The target is an HNH endonuclease from Streptomycetaceae: MKRPGNVLTAVLAAHGGRCACHGACGKTHTGDDERCNATHSAKNKPLLAAPQTPHASEVQNAAAPLAELRPWCWACWRDALAAERARVSEQRSQELADMQIDLFDIGTDTAA

The starting nanobody, numbered sequentially along the chain: EVQLVESGGGLVQAGGSLRLSCVASGITLRDDDLAWYRQPPGNERDWVATIPLGLIQYADSVKGRFTVSRDNAKNTLYLQMNSLEPEDTATYYCWDSDNDIWGQGTLVTVSS

Every structure and every effect on binding described here comes from a computer prediction, not a measurement.

## Mutant 1: Asp98Tyr

Asp98Tyr, in the nanobody's CDR3, is predicted to bind worse than the starting design. Asp98 forms a salt bridge with Arg78 on a target helix, whereas the neutral tyrosine only rests against that arginine. New nonpolar contacts appear elsewhere, but they apparently cannot make up for the lost charge pair.

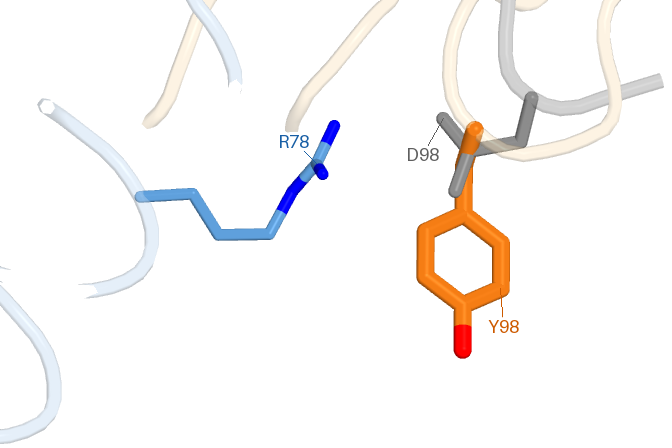
Asp98Tyr beside the target's Arg78, with the old side chain in gray, the new one in orange and the target in blue. These views use one predicted model apiece and draw its polar contacts as dashes; the description keeps to bonds found in a majority of the models.

## Mutant 2: Asp32Asn + Leu53Ser

With Asp32Asn in CDR1 and Leu53Ser in CDR2, the modelled interface improves, and this mutant becomes the running best. Asp32 only grazes the target's Arg78, and Asn32 has no stable contact. Ser53 sits loosely near the target's Glu58, Trp77, Arg78 and Leu81, without the backbone hydrogen bond that Leu53 makes to Trp77.

Those changes hardly explain a gain. The benefit may lie in the framework, where the nanobody's Tyr37 now leans on the target's Asn44 and its Trp47 forms a backbone hydrogen bond with the target's Ala42.

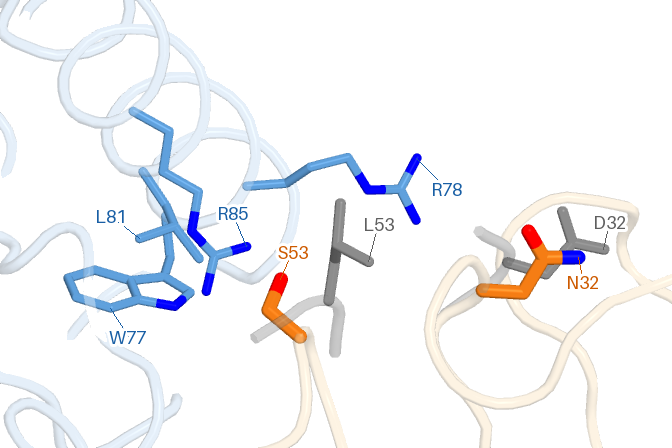
Asp32Asn + Leu53Ser, shown with the target's Trp77, Arg78, Leu81 and Arg85.

## Mutant 3: Asp33Pro + Gln57Tyr

Asp33Pro in CDR1 plus Gln57Tyr in CDR2 is computed to be strongly unfavorable. In the running best, Asp33 touches the target's Trp74 and pairs with Arg78, while Gln57 hydrogen-bonds to the target backbone at Leu47 and Ala49. The mutant cannot be placed reliably on the target, so there are no new contacts to interpret, and either substitution could be responsible.

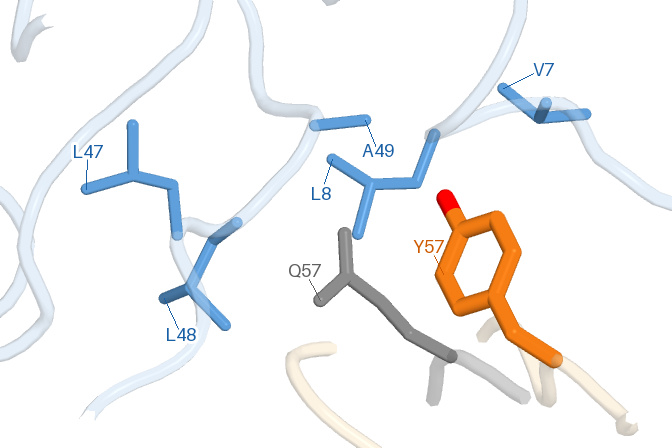
Gln57Tyr, shown with the target's Leu8, Leu47, Leu48 and Ala49.

## Mutant 4: Pro52Ala + Tyr58His

The CDR2 pair Pro52Ala + Tyr58His is expected to give a stronger binder, and both substitutions are carried forward. Pro52 lies against the target's Leu48 and Trp74, and the smaller alanine here keeps only Leu48. Neither residue at position 58 touches the target consistently.

The framework also resettles: the nanobody's Asp46 gains a salt bridge to the target's Lys43, and Trp47 moves its backbone hydrogen bond from the target's Ala42 to Lys43. Removing a rigid proline may permit this adjustment, but the two substitutions cannot be separated here.

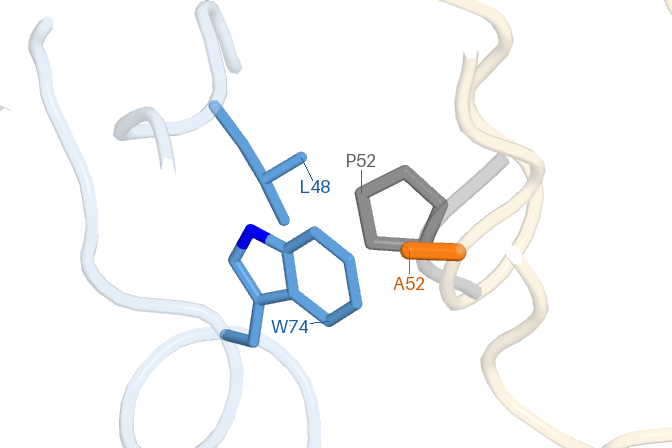
Pro52Ala next to the target's Leu48 and Trp74.

## Mutant 5: Thr50Phe + Ser53Asn

The modelled interface deteriorates with Thr50Phe + Ser53Asn, both in CDR2. Phe50 extends threonine's contact with the target's Trp74 to Pro46 and Leu48. Asn53 lies against the target's Trp77 and Arg78, but lacks the backbone hydrogen bond to Trp77 that Ser53 makes in the running best. The nanobody's Gln57 also loses its bond to the target's Leu47, so the extra bulk may be displacing the loop.

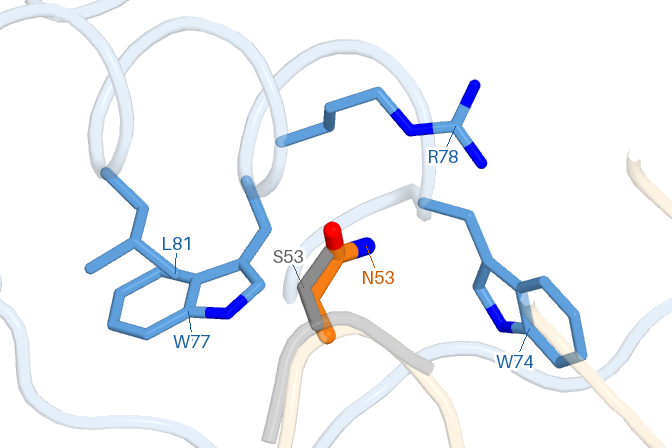
Ser53Asn among the target's Trp74, Trp77, Arg78 and Leu81.

## Mutant 6: His58Tyr + Ser97Phe

His58Tyr, a reversal in CDR2, together with Ser97Phe in CDR3 is predicted to bind worse. Tyr58 gains a backbone hydrogen bond to the target's Asn6. Ser97 touches only the target's Trp74, while phenylalanine also reaches Lys45 and Ala75. Both positions add contact, which leaves the decline unexplained.

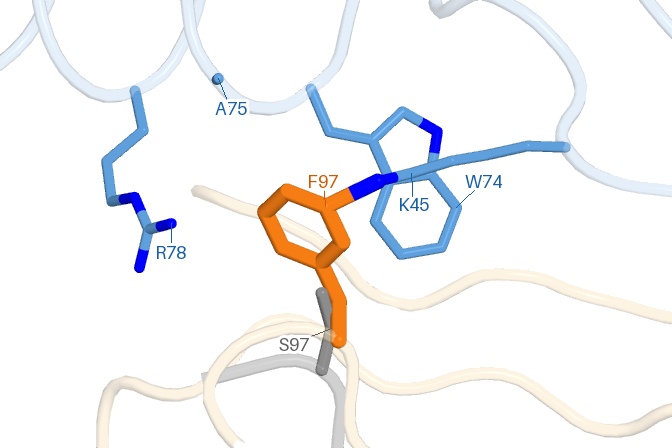
Ser97Phe with the target's Lys45, Trp74, Ala75 and Arg78.

## Mutant 7: Ser53Asp + Gln57Met

A much weaker binder is expected from Ser53Asp + Gln57Met. Asp53 looks well placed, keeping the backbone bond to the target's Trp77 and adding a salt bridge to Arg85. Met57, however, lies on the target's Leu48 and Ala49 without glutamine's hydrogen bonds. Exposed backbone along a strand favors a polar partner, so methionine is a plausible culprit, though it is not tested alone.

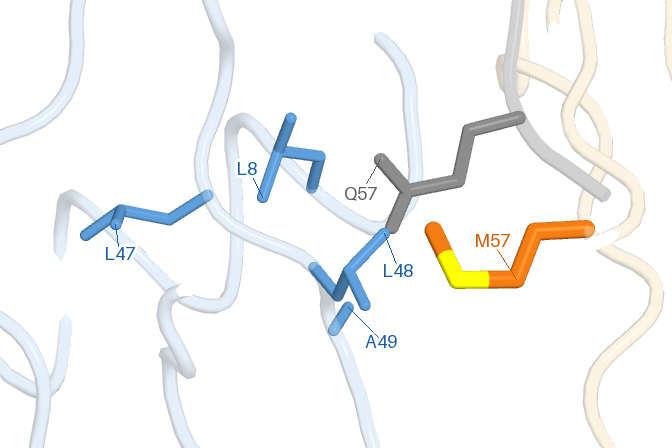
Gln57Met beside the target's Leu8, Leu47, Leu48 and Ala49.

## Mutant 8: Ser53Met + Asp98Trp

Ser53Met + Asp98Trp is computed to be highly unfavorable. Met53 retains the backbone bond to the target's Trp77 and adds contact with Arg78 and Leu81. Trp98 trades the Arg78 salt bridge for simple packing, and the nanobody shifts on the target. As with Asp98Tyr, an aromatic ring seems a poor replacement for the negative charge.

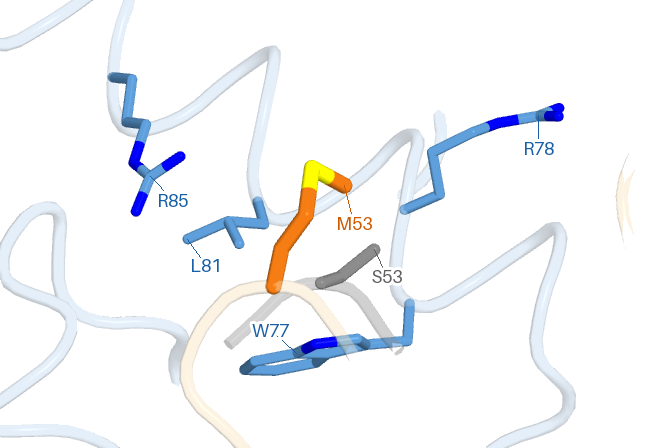
Ser53Met near the target's Trp77, Arg78, Leu81 and Arg85.

## Mutant 9: Gln57His

On its own, Gln57His is predicted to bind better, and it joins the running best. Histidine gives up glutamine's hydrogen bond to the target's Leu47 but keeps the one to the Ala49 backbone, and its packing spreads from Leu48 to Leu8 and Ala49. Next door, the nanobody's His58 gains a backbone hydrogen bond to the target's Asn6.

Histidine probably suits this spot because it offers both a flat ring for the nonpolar side chains and a nitrogen for the exposed backbone.

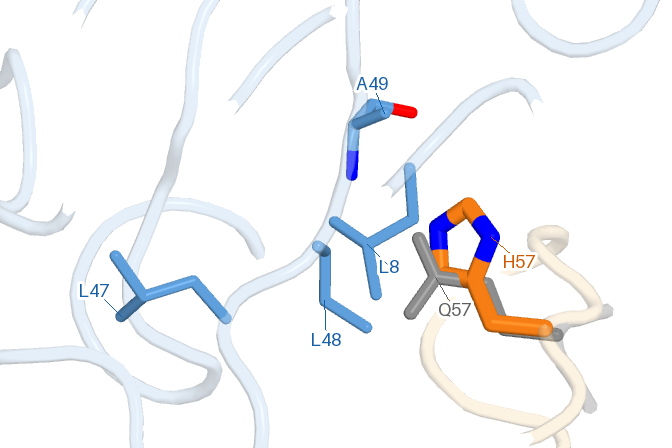
Gln57His against the target's Leu8, Leu47, Leu48 and Ala49.

## Mutant 10: Gly54Arg + Asp98Asn

With Gly54Arg in CDR2 and Asp98Asn in CDR3, the modelled interface deteriorates sharply. Gly54 only brushes the target's Glu58 and Ala62, whereas arginine touches Val59 and forms a salt bridge with Glu58. Meanwhile, Asn98 reduces the salt bridge with the target's Arg78 to a hydrogen bond.

CDR2 also loses two contacts it has in the running best: Ala52 with the target's Trp74, and Ser53's bond to Trp77. The new charge pair apparently does not repay these losses.

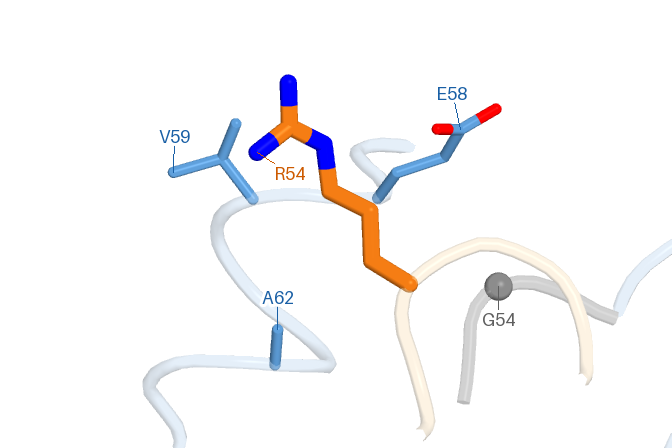
Gly54Arg with the target's Glu58, Val59 and Ala62.

## Mutant 11: Ser53Leu + Gly54Ser

Ser53Leu + Gly54Ser is expected to be a far weaker binder. Leu53 loses the backbone bond to the target's Trp77 and only skims Glu58, Leu81 and Arg85. Ser54 comes up against the target's Glu58, while the nanobody's Ala52 leaves Trp74. This stretch of CDR2 may need small residues to sit close to the target.

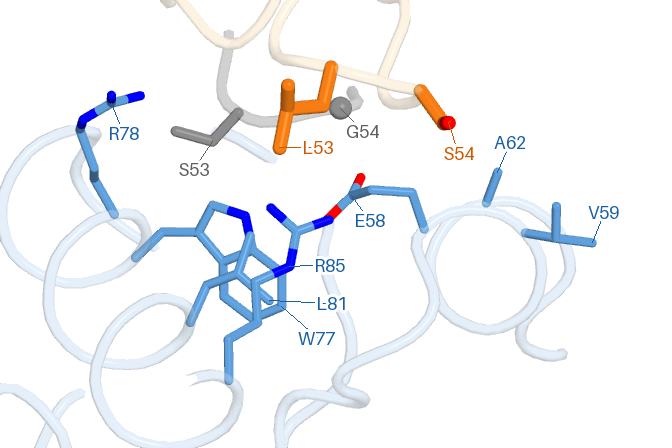
Ser53Leu + Gly54Ser, shown with the target's Glu58, Trp77, Leu81 and Arg85.

## Mutant 12: Asp33Met + Ser97Tyr

Predicted binding is essentially unchanged by Asp33Met + Ser97Tyr, and the running best stays in place. Met33 gives up the salt bridge to the target's Arg78 but spreads across Pro46, Leu48 and Trp74, a nonpolar surface that suits methionine. Tyr97 adds the target's Lys45 to serine's contact with Trp74. The new packing may offset the lost salt bridge and the loss of Ser53's bond to the target's Trp77.

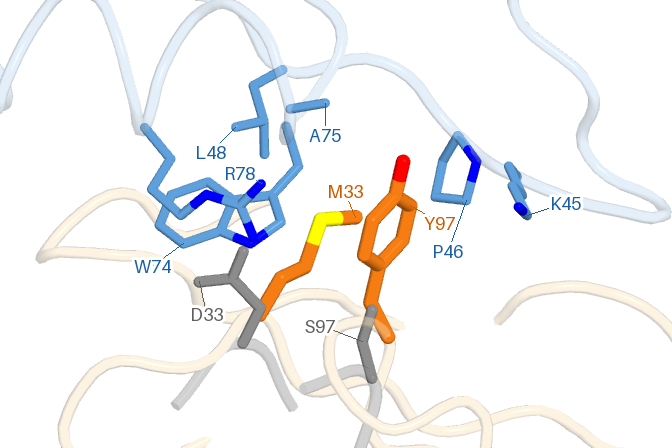
Asp33Met + Ser97Tyr, shown with the target's Lys45, Pro46, Leu48, Trp74 and Arg78.

## Mutant 13: Gly54Ser + Ser97Tyr

Gly54Ser + Ser97Tyr is predicted to bind much worse. Ser54 gains a hydrogen bond to the backbone of the target's Glu58, and Tyr97, like serine, touches only Trp74. The nanobody's Ala52 and Ser53 lose their hold on the target's Trp74 and Trp77. Its Asp31 also ends up near the target's Glu58, where like charges probably repel.

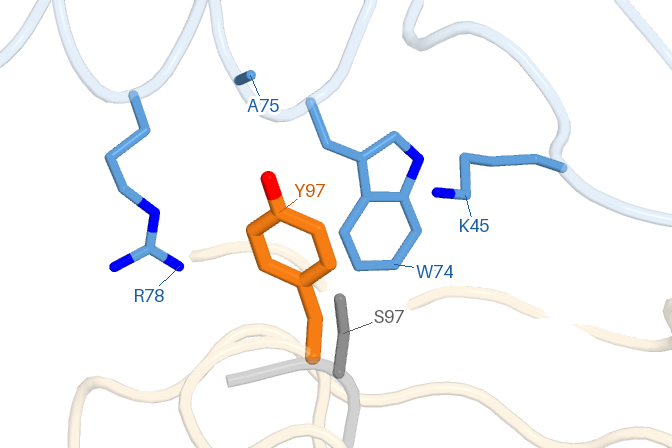
Ser97Tyr beside the target's Lys45, Trp74, Ala75 and Arg78.

## Mutant 14: Ser97Tyr

Ser97Tyr alone is computed to be very unfavorable. The ring reaches beyond the target's Trp74 to Lys45 and Arg78, yet the nanobody's Ser53 loses its bond to Trp77. Bulk in CDR3 may therefore disturb how CDR2 sits. Since the same tyrosine is tolerated in mutant 12, Met33 appears to compensate for it there.

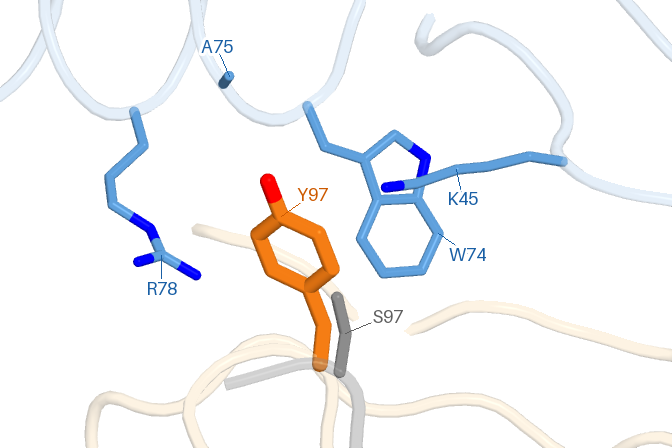
Ser97Tyr as a single substitution, with the target's Lys45, Trp74, Ala75 and Arg78.

## Mutant 15: Ser53Leu

Restoring the starting residue with Ser53Leu makes the modelled interface deteriorate markedly. Leucine nestles against the target's Trp77, Arg78 and Leu81, and the nanobody's Gly54 gains a backbone bond to the target's Glu58, but the bond to Trp77 disappears. This isolates a preference for serine over leucine in the running best, perhaps because the smaller residue lets the backbone approach Trp77.

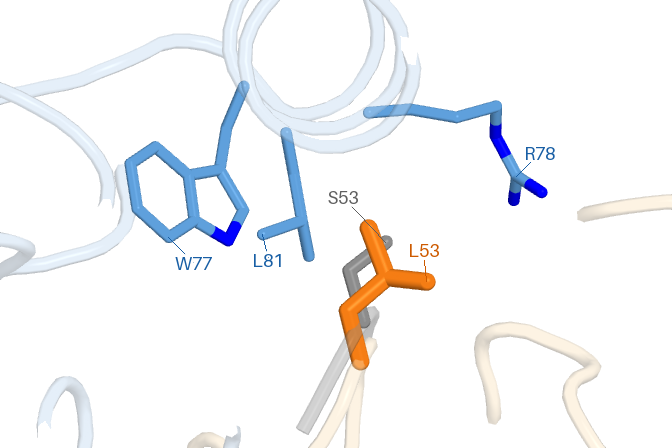
Ser53Leu against the target's Trp77, Arg78 and Leu81.

## Mutant 16: Ser53Leu + Ser97Tyr

Combining Ser53Leu + Ser97Tyr is expected to yield a much weaker binder. Leu53 exchanges the bond to the target's Trp77 for contact with Arg78 and Leu81, while Tyr97 lies on the target's Lys45 and Trp74. The nanobody's Ala52 also slips off Trp74. Each substitution is predicted to be harmful alone, and neither rescues the other.

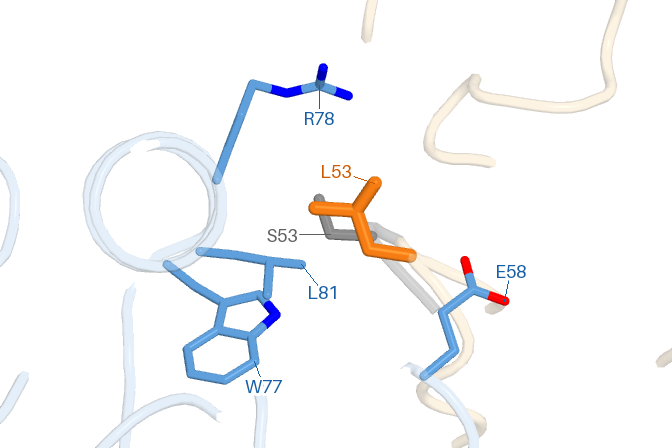
Ser53Leu with the target's Glu58, Trp77, Arg78 and Leu81.

## Mutant 17: Asp33Gly

Asp33Gly is predicted to bind worse. Glycine loses the salt bridge to the target's Arg78 and hardly reaches Trp74. The nanobody's Asp98 picks up contact with Trp74, but Thr50 loses it, and Ser53's bond to the target's Trp77 goes too. Unlike methionine, glycine offers no packing in return for the charge, which may explain the decline.

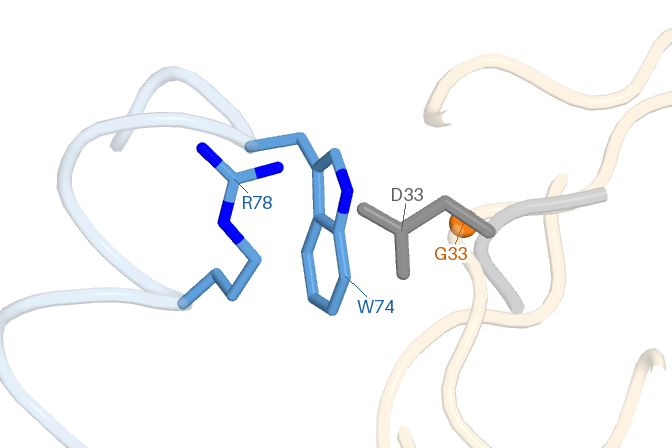
Asp33Gly near the target's Trp74 and Arg78.

## What this target wants

The overall best is mutant 9, carrying Asp32Asn + Pro52Ala + Leu53Ser + Gln57His + Tyr58His. It is predicted to bind far better than the starting design, with a confidently modelled interface.

Its sequence: EVQLVESGGGLVQAGGSLRLSCVASGITLRDNDLAWYRQPPGNERDWVATIASGLIHHADSVKGRFTVSRDNAKNTLYLQMNSLEPEDTATYYCWDSDNDIWGQGTLVTVSS

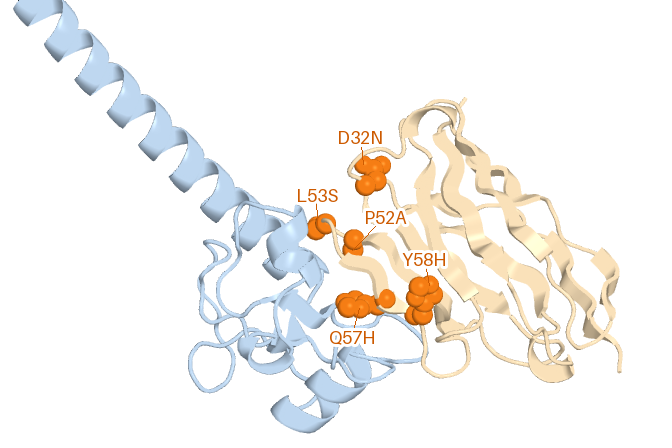
The final complex, with the target in pale blue, the nanobody in pale orange and the side chains that differ from the start as orange spheres.

The predictions favor acidic residues at nanobody positions 33 and 98, facing the target's Arg78. Every mutant that replaces Asp98 fares worse, while position 33 can take a nonpolar methionine, at least alongside Tyr97.

Around the target's Trp74 and Trp77, they favor compact nanobody residues: Thr50, Ala52, Ser53, Gly54 and Ser97. Of these, only the serines are backed by single substitutions. Along the target's Leu48 to Ala50 strand, Leu55 supplies nonpolar contact, and position 57 does best with histidine, which both packs and hydrogen-bonds.

The framework, left unchanged throughout, carries the other side of the modelled interface. Tyr37, Asp46 and Trp47 hold the target's Lys43 to Pro46 loop, while Asp60 and Lys63 join CDR2's His58 around the target's Asn6.

The predictions argue against neutralizing position 98, stripping the side chain from position 33, removing the hydrogen bond at 57, and enlarging 53, 54 or 97 simply to touch more of the target.